Designing a minibinder against a Roadblock/LAMTOR2 domain protein

How can a small protein grip a helical surface where oily side chains lie among charged ones? It must cover the nonpolar groups while leaving each nearby charge either a partner or access to water. The target posing this problem is a Roadblock/LAMTOR2 domain-containing protein from Nitrospirota, and the binder is a 66-residue miniprotein. All structures and effects on binding described here come from computer prediction, not from experiment.

Target sequence: MNFKESLKKLSEKIDDLMGVAIAASDGIIVEEYRADPTLDLNSIVAEFGALWRTVDKTSQSVELGSSQEITIVTERAVVLVKKINPEYFLLLAVASEKNFGKGRFLLRMEAATLVEELS

Starting binder: SNKEKFLKLLDLLKQIKDVKEAKTPDSKKIIKELVKEFREVFSKFKKNASPAKIRFLEETLDYALN

The predicted pose of the binder on its target:
Amino acid sequence: MNFKESLKKLSEKIDDLMGVAIAASDGIIVEEYRADPTLDLNSIVAEFGALWRTVDKTSQSVELGSSQEITIVTERAVVLVKKINPEYFLLLAVASEKNFGKGRFLLRMEAATLVEELS
Amino acid sequence: SNKEKFLKLLDLLKQIKDVKEAKTPDSKKIIKELVKEFREVFSKFKKNASPAKIRFLEETLDYALN
Repeated sequence: MNFKESLKKLSEKIDDLMGVAIAASDGIIVEEYRADPTLDLNSIVAEFGALWRTVDKTSQSVELGSSQEITIVTERAVVLVKKINPEYFLLLAVASEKNFGKGRFLLRMEAATLVEELS
Repeated sequence: SNKEKFLKLLDLLKQIKDVKEAKTPDSKKIIKELVKEFREVFSKFKKNASPAKIRFLEETLDYALN
């Protein structure tokens, strides 16, 4: 599967996309797309990846299993993080809440596609 | 294979959602045709599919249609 083509197709469907990335579990970006090339997507992925790992540890510590996705709503963005497998996650940032449902749908579909193609 | 069927079902769900959101004069007809294709592939997929994948596909179809 070509990660770059997958992210490009996803980006074409979301009007207010800020950025989307596939990253390794340690926060290193494997593939990305930015609507604005000046977006500091590296910092976003690193910081929210670290946050997700903490959430994952917490959910496991209370025996609820591995964290599958998180959504963070900030003043300027909605950030969605979706687990692909233990090695990779998807991150999507959109500028407004109007595309939150669509973004979540597309992120879930892409994650499911990648899980099947990597297996 | 069931892997190929699963990926086809995901693609059909994406198409259904796109057509639903486009709201063209032909959307209802196209959605009916896409849902028919989805159900045909899904019935074959379910024969060897995990309950988790079956539930995921059912829930996602409902979301895409509403």

The target presents Phe105, Met109, Ala112 and Thr113, bordered by the charged Lys13, Lys102, Arg108 and Glu116. The binder faces them with helices 1 and 3. Each mutant is made from, and compared with, the best design so far, called the incumbent. Every change is to the binder.

Mutant 1. Problem: What does Phe56→Ile do in helix 3? Solution: It is predicted to impair binding. Phe56 rests against the target's Ala112, whereas the mutant cannot be placed on the target with confidence. Isoleucine is also nonpolar, so the broad ring probably supplies a fit that a shorter, branched chain cannot.

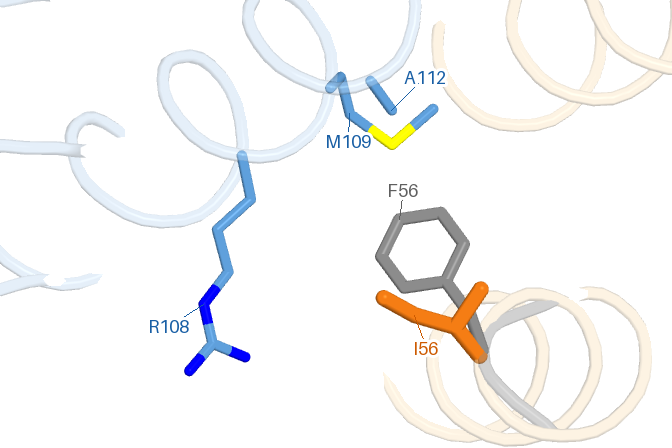
Phe56→Ile overlaid on the incumbent's pose near target Arg108, Met109 and Ala112, with the old side chain gray, the new one orange and target residues blue. Dashes in these pictures mark polar contacts in a single prediction; the text goes by what most predictions agree on, which may be fewer bonds.

Mutant 2. Problem: How does Leu7→Glu + Tyr63→Leu fare? Solution: The mutant is inferior by the score. Leu7 lies against target Thr113 and Glu116, while Tyr63 covers target Phe105 and hydrogen-bonds to the Gly101 backbone. No reliable pose remains. Glutamate could repel Glu116 and leucine cannot make that hydrogen bond, so either change may be responsible.

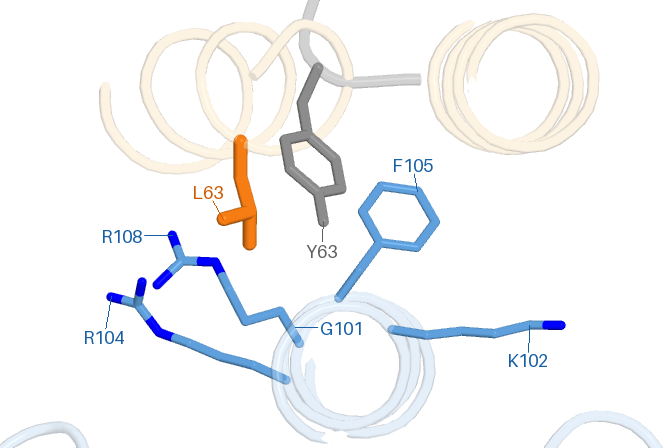
Tyr63→Leu beside target Gly101, Lys102, Arg104, Phe105 and Arg108.

Mutant 3. Problem: What follows from Phe6→Gln in helix 1? Solution: The modelled interaction gets weaker. Phe6 touches target Ala112 and Glu116, but with glutamine the binder's placement becomes uncertain. A flexible amide probably covers this surface less well than a flat ring.

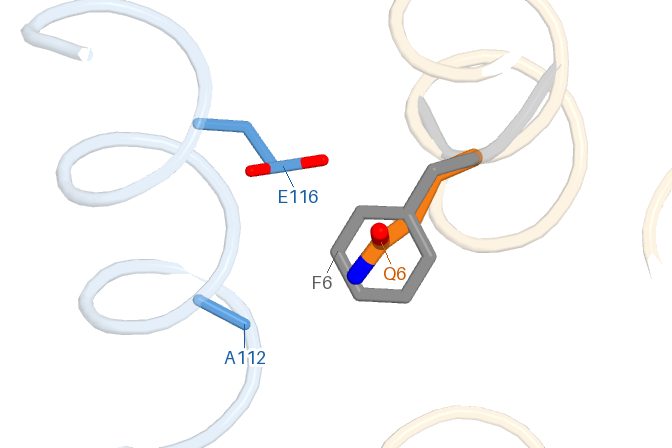
Phe6→Gln overlaid on the incumbent's pose, with target Ala112 and Glu116.

Mutant 4. Problem: What is the effect of Leu13→Asp + Glu21→Leu, both in helix 1? Solution: Binding is predicted to suffer. The binder's Leu13 contacts target Met109, and its Glu21 forms a salt bridge with target Lys102. The mutant, which has no dependable pose, puts a charge at the nonpolar contact and removes one from the ionic contact. Both are plausible costs.

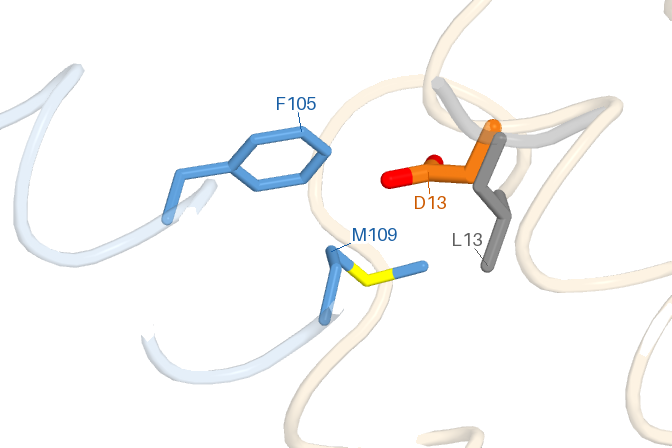
Leu13→Asp overlaid on the incumbent's pose, with target Phe105 and Met109.

Mutant 5. Problem: How does Leu13→Lys + Phe56→Leu compare with the incumbent? Solution: By the score, it is inferior. The original residues meet target Met109 and Ala112 respectively, and the mutant finds no convincing placement. A charge beside methionine may be unwelcome, but losing the ring at 56, as in mutant 1, could also explain the result.

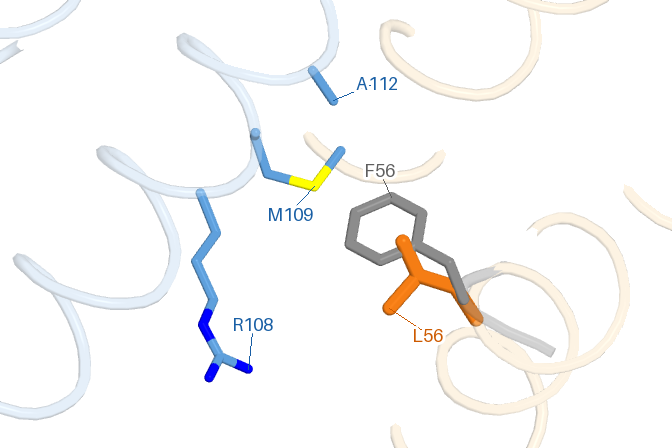
Phe56→Leu overlaid on the incumbent's pose, with target Arg108, Met109 and Ala112.

Mutant 6. Problem: What happens with Leu13→Lys + Lys53→Leu? Solution: This pair is predicted to impair binding. The binder again trades its leucine at target Met109 for a charge, and it gives up the lysine in helix 3 that pairs with target Glu116. The pose is uncertain, and the two changes cannot be judged separately.

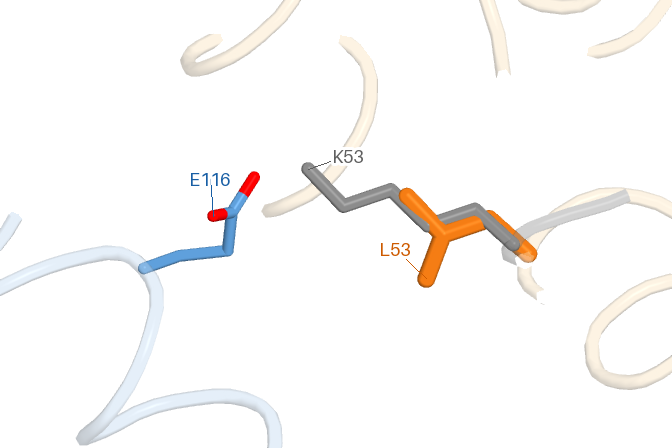
Lys53→Leu overlaid on the incumbent's pose, with target Glu116.

Mutant 7. Problem: What does Lys8→Arg do in helix 1? Solution: The modelled interaction stays about the same. Neither side chain keeps steady contact with the target, and the positive charge is preserved. The starting design remains the incumbent.

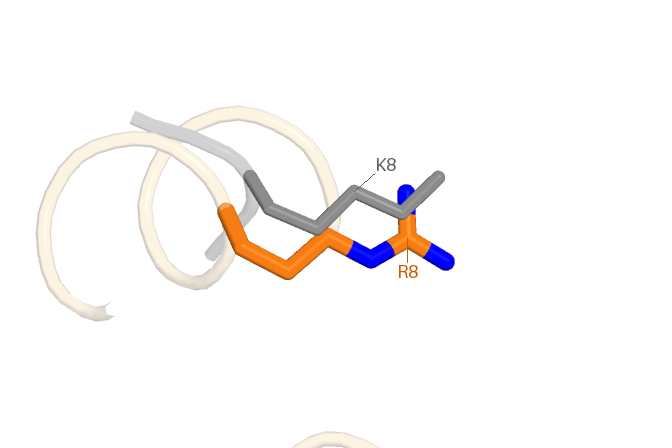
Lys8→Arg, with no target residue close enough to draw.

Mutant 8. Problem: What follows from Thr60→Asn in helix 3? Solution: The modelled interaction gets much stronger. Thr60 touches only target Phe105, whereas Asn60 also reaches Met109, and the binder's Phe56 now meets Met109 too. The amide extends farther than threonine and does not branch next to the backbone, which may let helix 3 settle more snugly. This single change earns the credit, and the mutant becomes the incumbent.

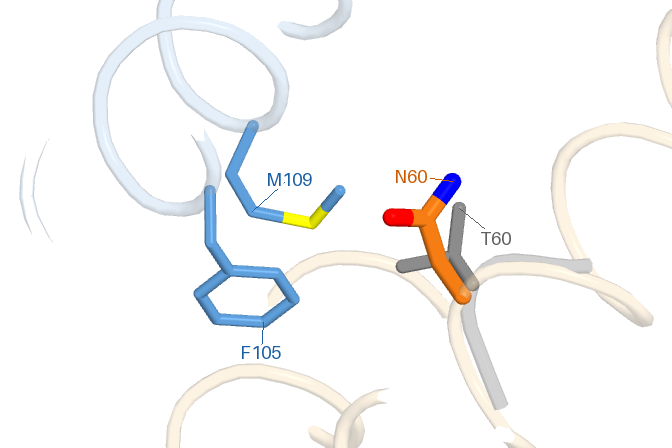
Thr60→Asn beside target Phe105 and Met109.

Mutant 9. Problem: How does Phe6→Tyr + Lys17→Asn fare in helix 1? Solution: It is superior by the score, and both changes are carried forward. Tyr6 stays against target Glu116 but leaves Ala112, while Asn17 touches target Phe105 just as lysine does. These contacts do not explain the gain. Keeping a ring at 6 and removing a charge beside Phe105 are chemically reasonable, but neither is tested alone here.

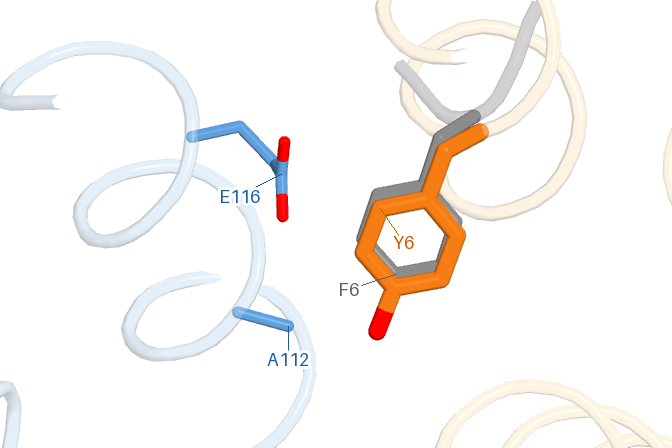
Phe6→Tyr beside target Ala112 and Glu116.

Mutant 10. Problem: What is the effect of Asn17→Lys + Asn60→Thr? Solution: The pair is predicted to impair binding severely. Both positions still touch target Phe105, but residue 60 loses Met109, and the binder's Tyr63 loses a hydrogen bond that the incumbent makes to the target's Lys102 backbone. Undoing the change from mutant 8 probably accounts for much of the drop, though Lys17 may contribute.

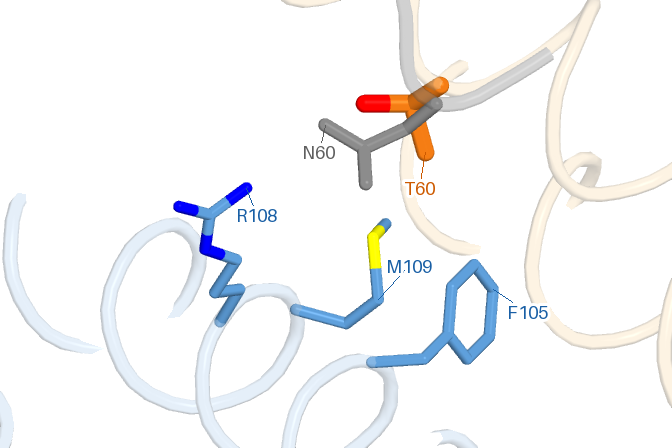
Asn60→Thr beside target Phe105, Arg108 and Met109.

Mutant 11. Problem: What happens with Leu7→Met + Leu10→Ala in helix 1? Solution: The modelled interaction gets far weaker. In the incumbent, Leu7 rests on target Thr113 and Glu116, and Leu10 on Ala112 and Thr113. Their replacements only graze the surface. The binder's Lys3, Tyr6 and Lys53 also lose interactions with target Glu116, and gains such as a salt bridge from binder Lys14 to target Glu110 do not compensate. Alanine may leave a gap that lets the helix shift, although methionine's part is unresolved.

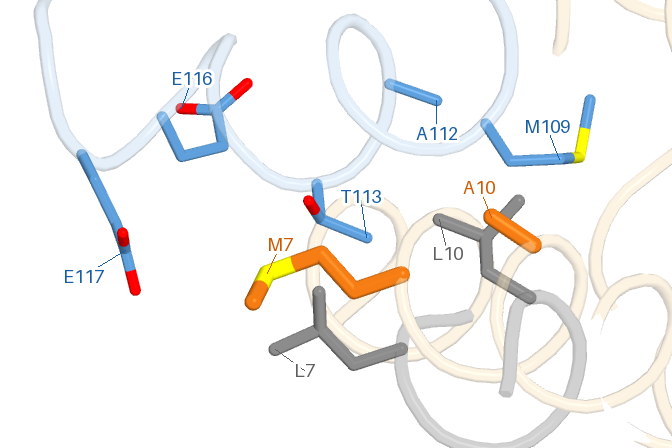
Leu7→Met + Leu10→Ala beside target Met109, Ala112, Thr113, Glu116 and Glu117.

Mutant 12. Problem: How does Lys3→Glu + Leu13→Arg compare with the incumbent? Solution: It is greatly inferior by the score. Lys3 lies along target Glu116 and hydrogen-bonds to its backbone, while binder Leu13 touches target Met109. The mutant has no trustworthy pose. Glutamate may be repelled by this acidic end of the site, and arginine again brings a charge to the methionine.

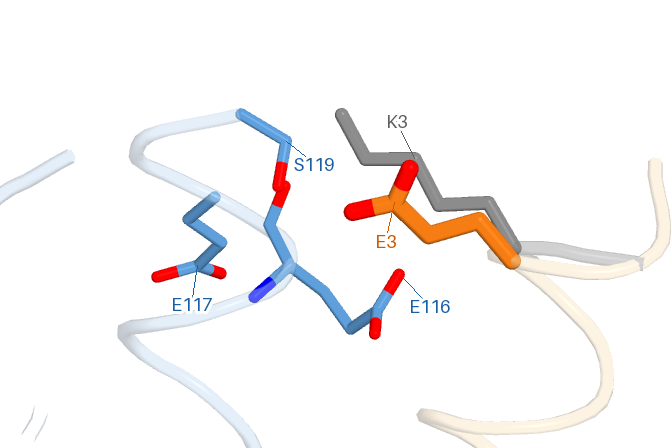
Lys3→Glu overlaid on the incumbent's pose, with target Glu116, Glu117 and Ser119.

Mutant 13. Problem: What does Leu7→Trp + Phe56→Trp do? Solution: Predicted binding is sharply impaired. Trp7 keeps leucine's contacts, adds target Glu117 and hydrogen-bonds to the Thr113 backbone. Trp56 keeps target Met109 and Ala112 but loses Arg108, which Phe56 reaches in the incumbent. Helix 1 gains contacts with target Phe105, Leu106 and Glu110, yet the salt bridge from binder Asp18 to target Lys13 breaks. The bulky rings may displace the binder, so added contacts need not mean a better fit.

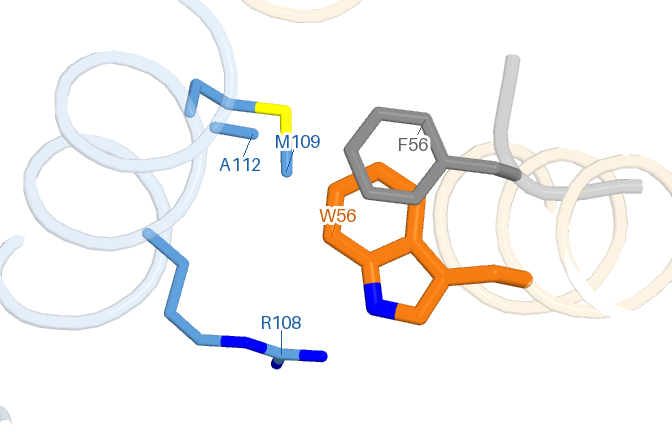
Phe56→Trp beside target Arg108, Met109 and Ala112.

Mutant 14. Problem: What follows from Leu7→Lys + Glu21→Asp? Solution: The modelled interaction weakens. Lys7 gives up leucine's packing on target Thr113 and merely brushes Glu116 and Glu117, despite its complementary charge. Asp21 retains the salt bridge to target Lys102 but no longer lies against it. Lost packing at either position could be the cause.

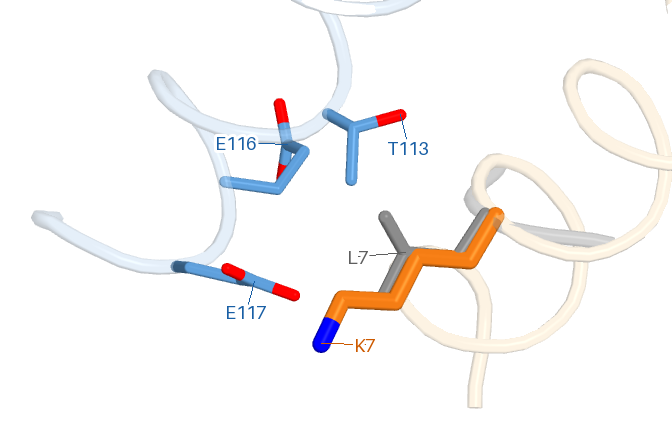
Leu7→Lys beside target Thr113, Glu116 and Glu117.

Mutant 15. Problem: How does Asn17→Leu + Asn60→Leu fare? Solution: The mutant is inferior by the score. Like the asparagines, both leucines touch target Phe105, and Leu60 reaches Met109. Elsewhere, binder Leu10 loses target Thr113, Phe56 loses Met109, and Tyr63 touches Gly101 without its former hydrogen bond there. New salt bridges, from binder Lys14 and Glu59 to target Glu110 and Arg108 respectively, do not offset this. Reaching Met109 is apparently not enough, and the amides may seat the helices better.

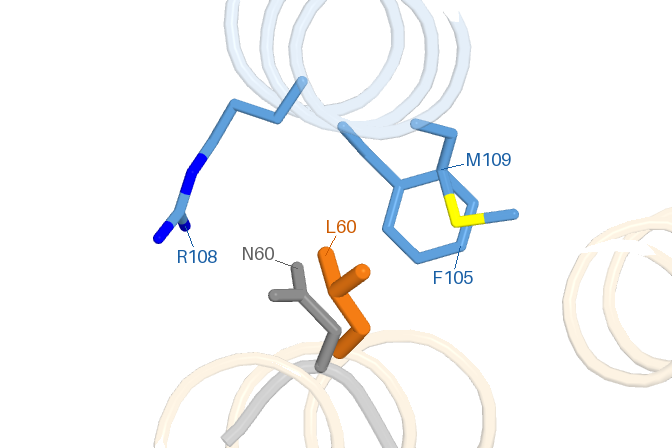
Asn60→Leu beside target Phe105, Arg108 and Met109.

Mutant 16. Problem: What is the effect of Lys3→Gln + Lys14→Ala in helix 1? Solution: A large loss of binding is predicted. Lys3 engages target Glu116 and Lys14 lies against target Met109, but the mutant cannot be positioned reliably. Glutamine removes a charge near an acid, and alanine offers little surface to methionine. Either could matter.

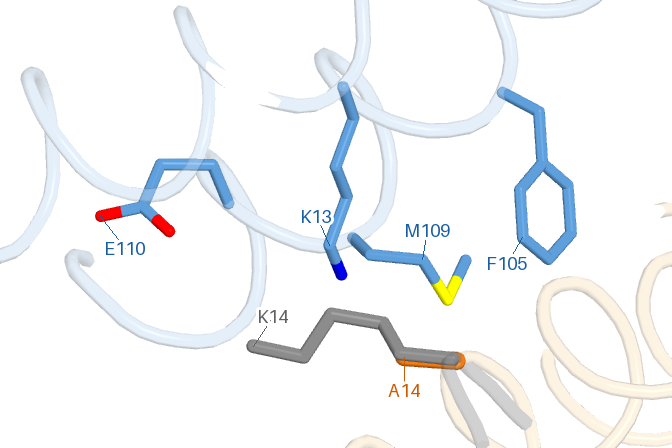
Lys14→Ala with target Lys13, Phe105, Met109 and Glu110.

Mutant 17. Problem: What happens with Asp18→Asn + Lys53→Gly? Solution: The modelled interaction becomes much weaker. Asp18 pairs with target Lys13 and Lys53 with target Glu116, at opposite ends of the site. Neither replacement can form a salt bridge, and no clear pose emerges. Glycine may also loosen helix 3, so charge need not be the whole explanation.

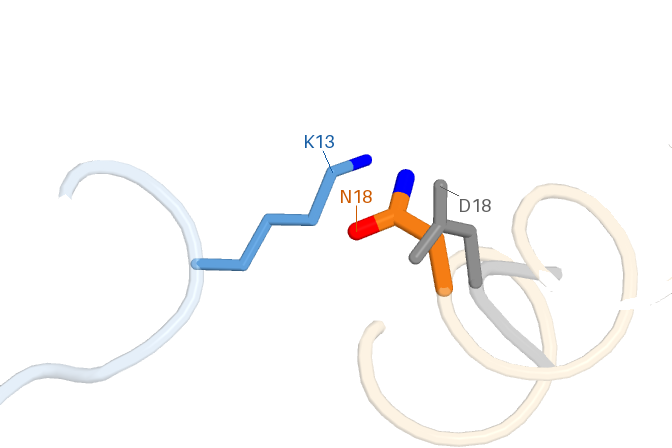
Asp18→Asn with target Lys13.

Mutant 18. Problem: What does Gln15→Leu do in helix 1? Solution: It is about level with the incumbent by the score. Neither residue touches the target consistently, and a new contact between binder Tyr63 and target Gly101 brings no evident benefit. The change is not kept.

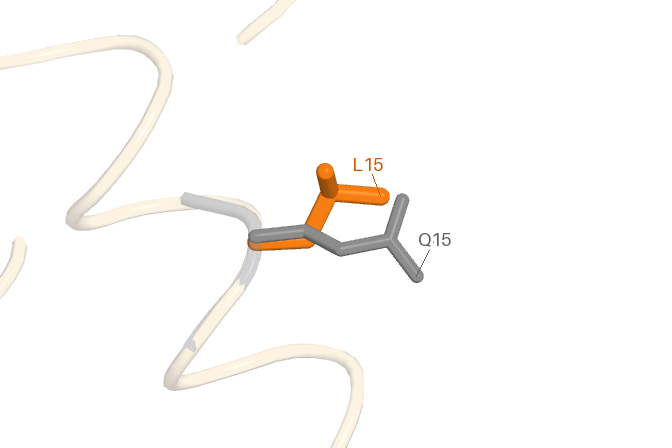
Gln15→Leu, with no target residue close enough to draw.

Mutant 19. Problem: How does Leu10→Ile + Lys14→Val fare in helix 1? Solution: It is predicted to improve binding and becomes the incumbent. Ile10 keeps target Ala112 and exchanges Thr113 for Met109, while Val14 preserves lysine's contact with Met109 without the charge. Together they probably give the methionine a closer, more nonpolar surround, though their shares of the gain are unknown.

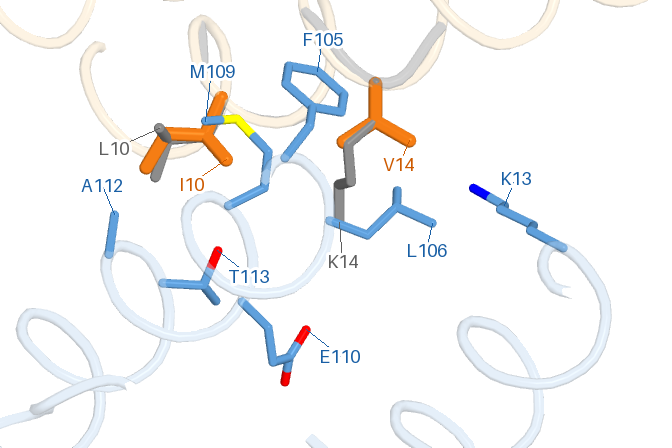
Leu10→Ile + Lys14→Val beside target Lys13, Phe105, Leu106, Met109, Glu110, Ala112 and Thr113.

The best design overall is mutant 19, which carries Phe6→Tyr + Leu10→Ile + Lys14→Val + Lys17→Asn + Thr60→Asn. It is far superior to the starting binder by the score, and its interface is predicted with confidence.

Final binder: SNKEKYLKLIDLLVQINDVKEAKTPDSKKIIKELVKEFREVFSKFKKNASPAKIRFLEENLDYALN

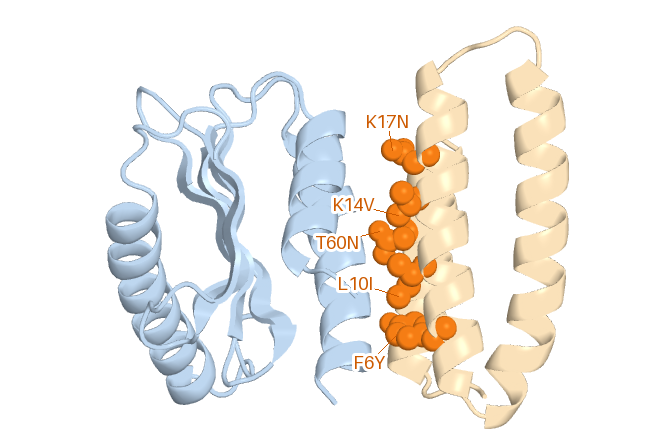
The final complex, with the target pale blue, the binder pale orange and side chains that differ from the start shown as orange spheres.

What does this target want from a binder? The predictions favor a close, largely nonpolar cover over target Met109 and Ala112, supplied by binder Ile10, Leu13, Val14 and Phe56. They favor an aromatic ring at binder position 6 and leucine at 7, near target Glu116. Over target Phe105 they favor small neutral amides at binder positions 17 and 60, with Asn60 the best-supported single gain, together with Tyr63, which also hydrogen-bonds to the target backbone. At the rim, the favored design keeps binder Lys3 and Lys53 at target Glu116, binder Asp18 at target Lys13, and binder Glu21 at target Lys102.

The clearest changes to avoid, each predicted to be harmful alone, are glutamine at binder position 6 and isoleucine at 56. Evidence from paired changes also argues against charges at 7 or 13, alanine at 10 or 14, tryptophans at 7 and 56, leucines at 17 and 60, and removal of the rim charges. The changes tried at 8 and 15, which lack steady contact with the target, make little predicted difference.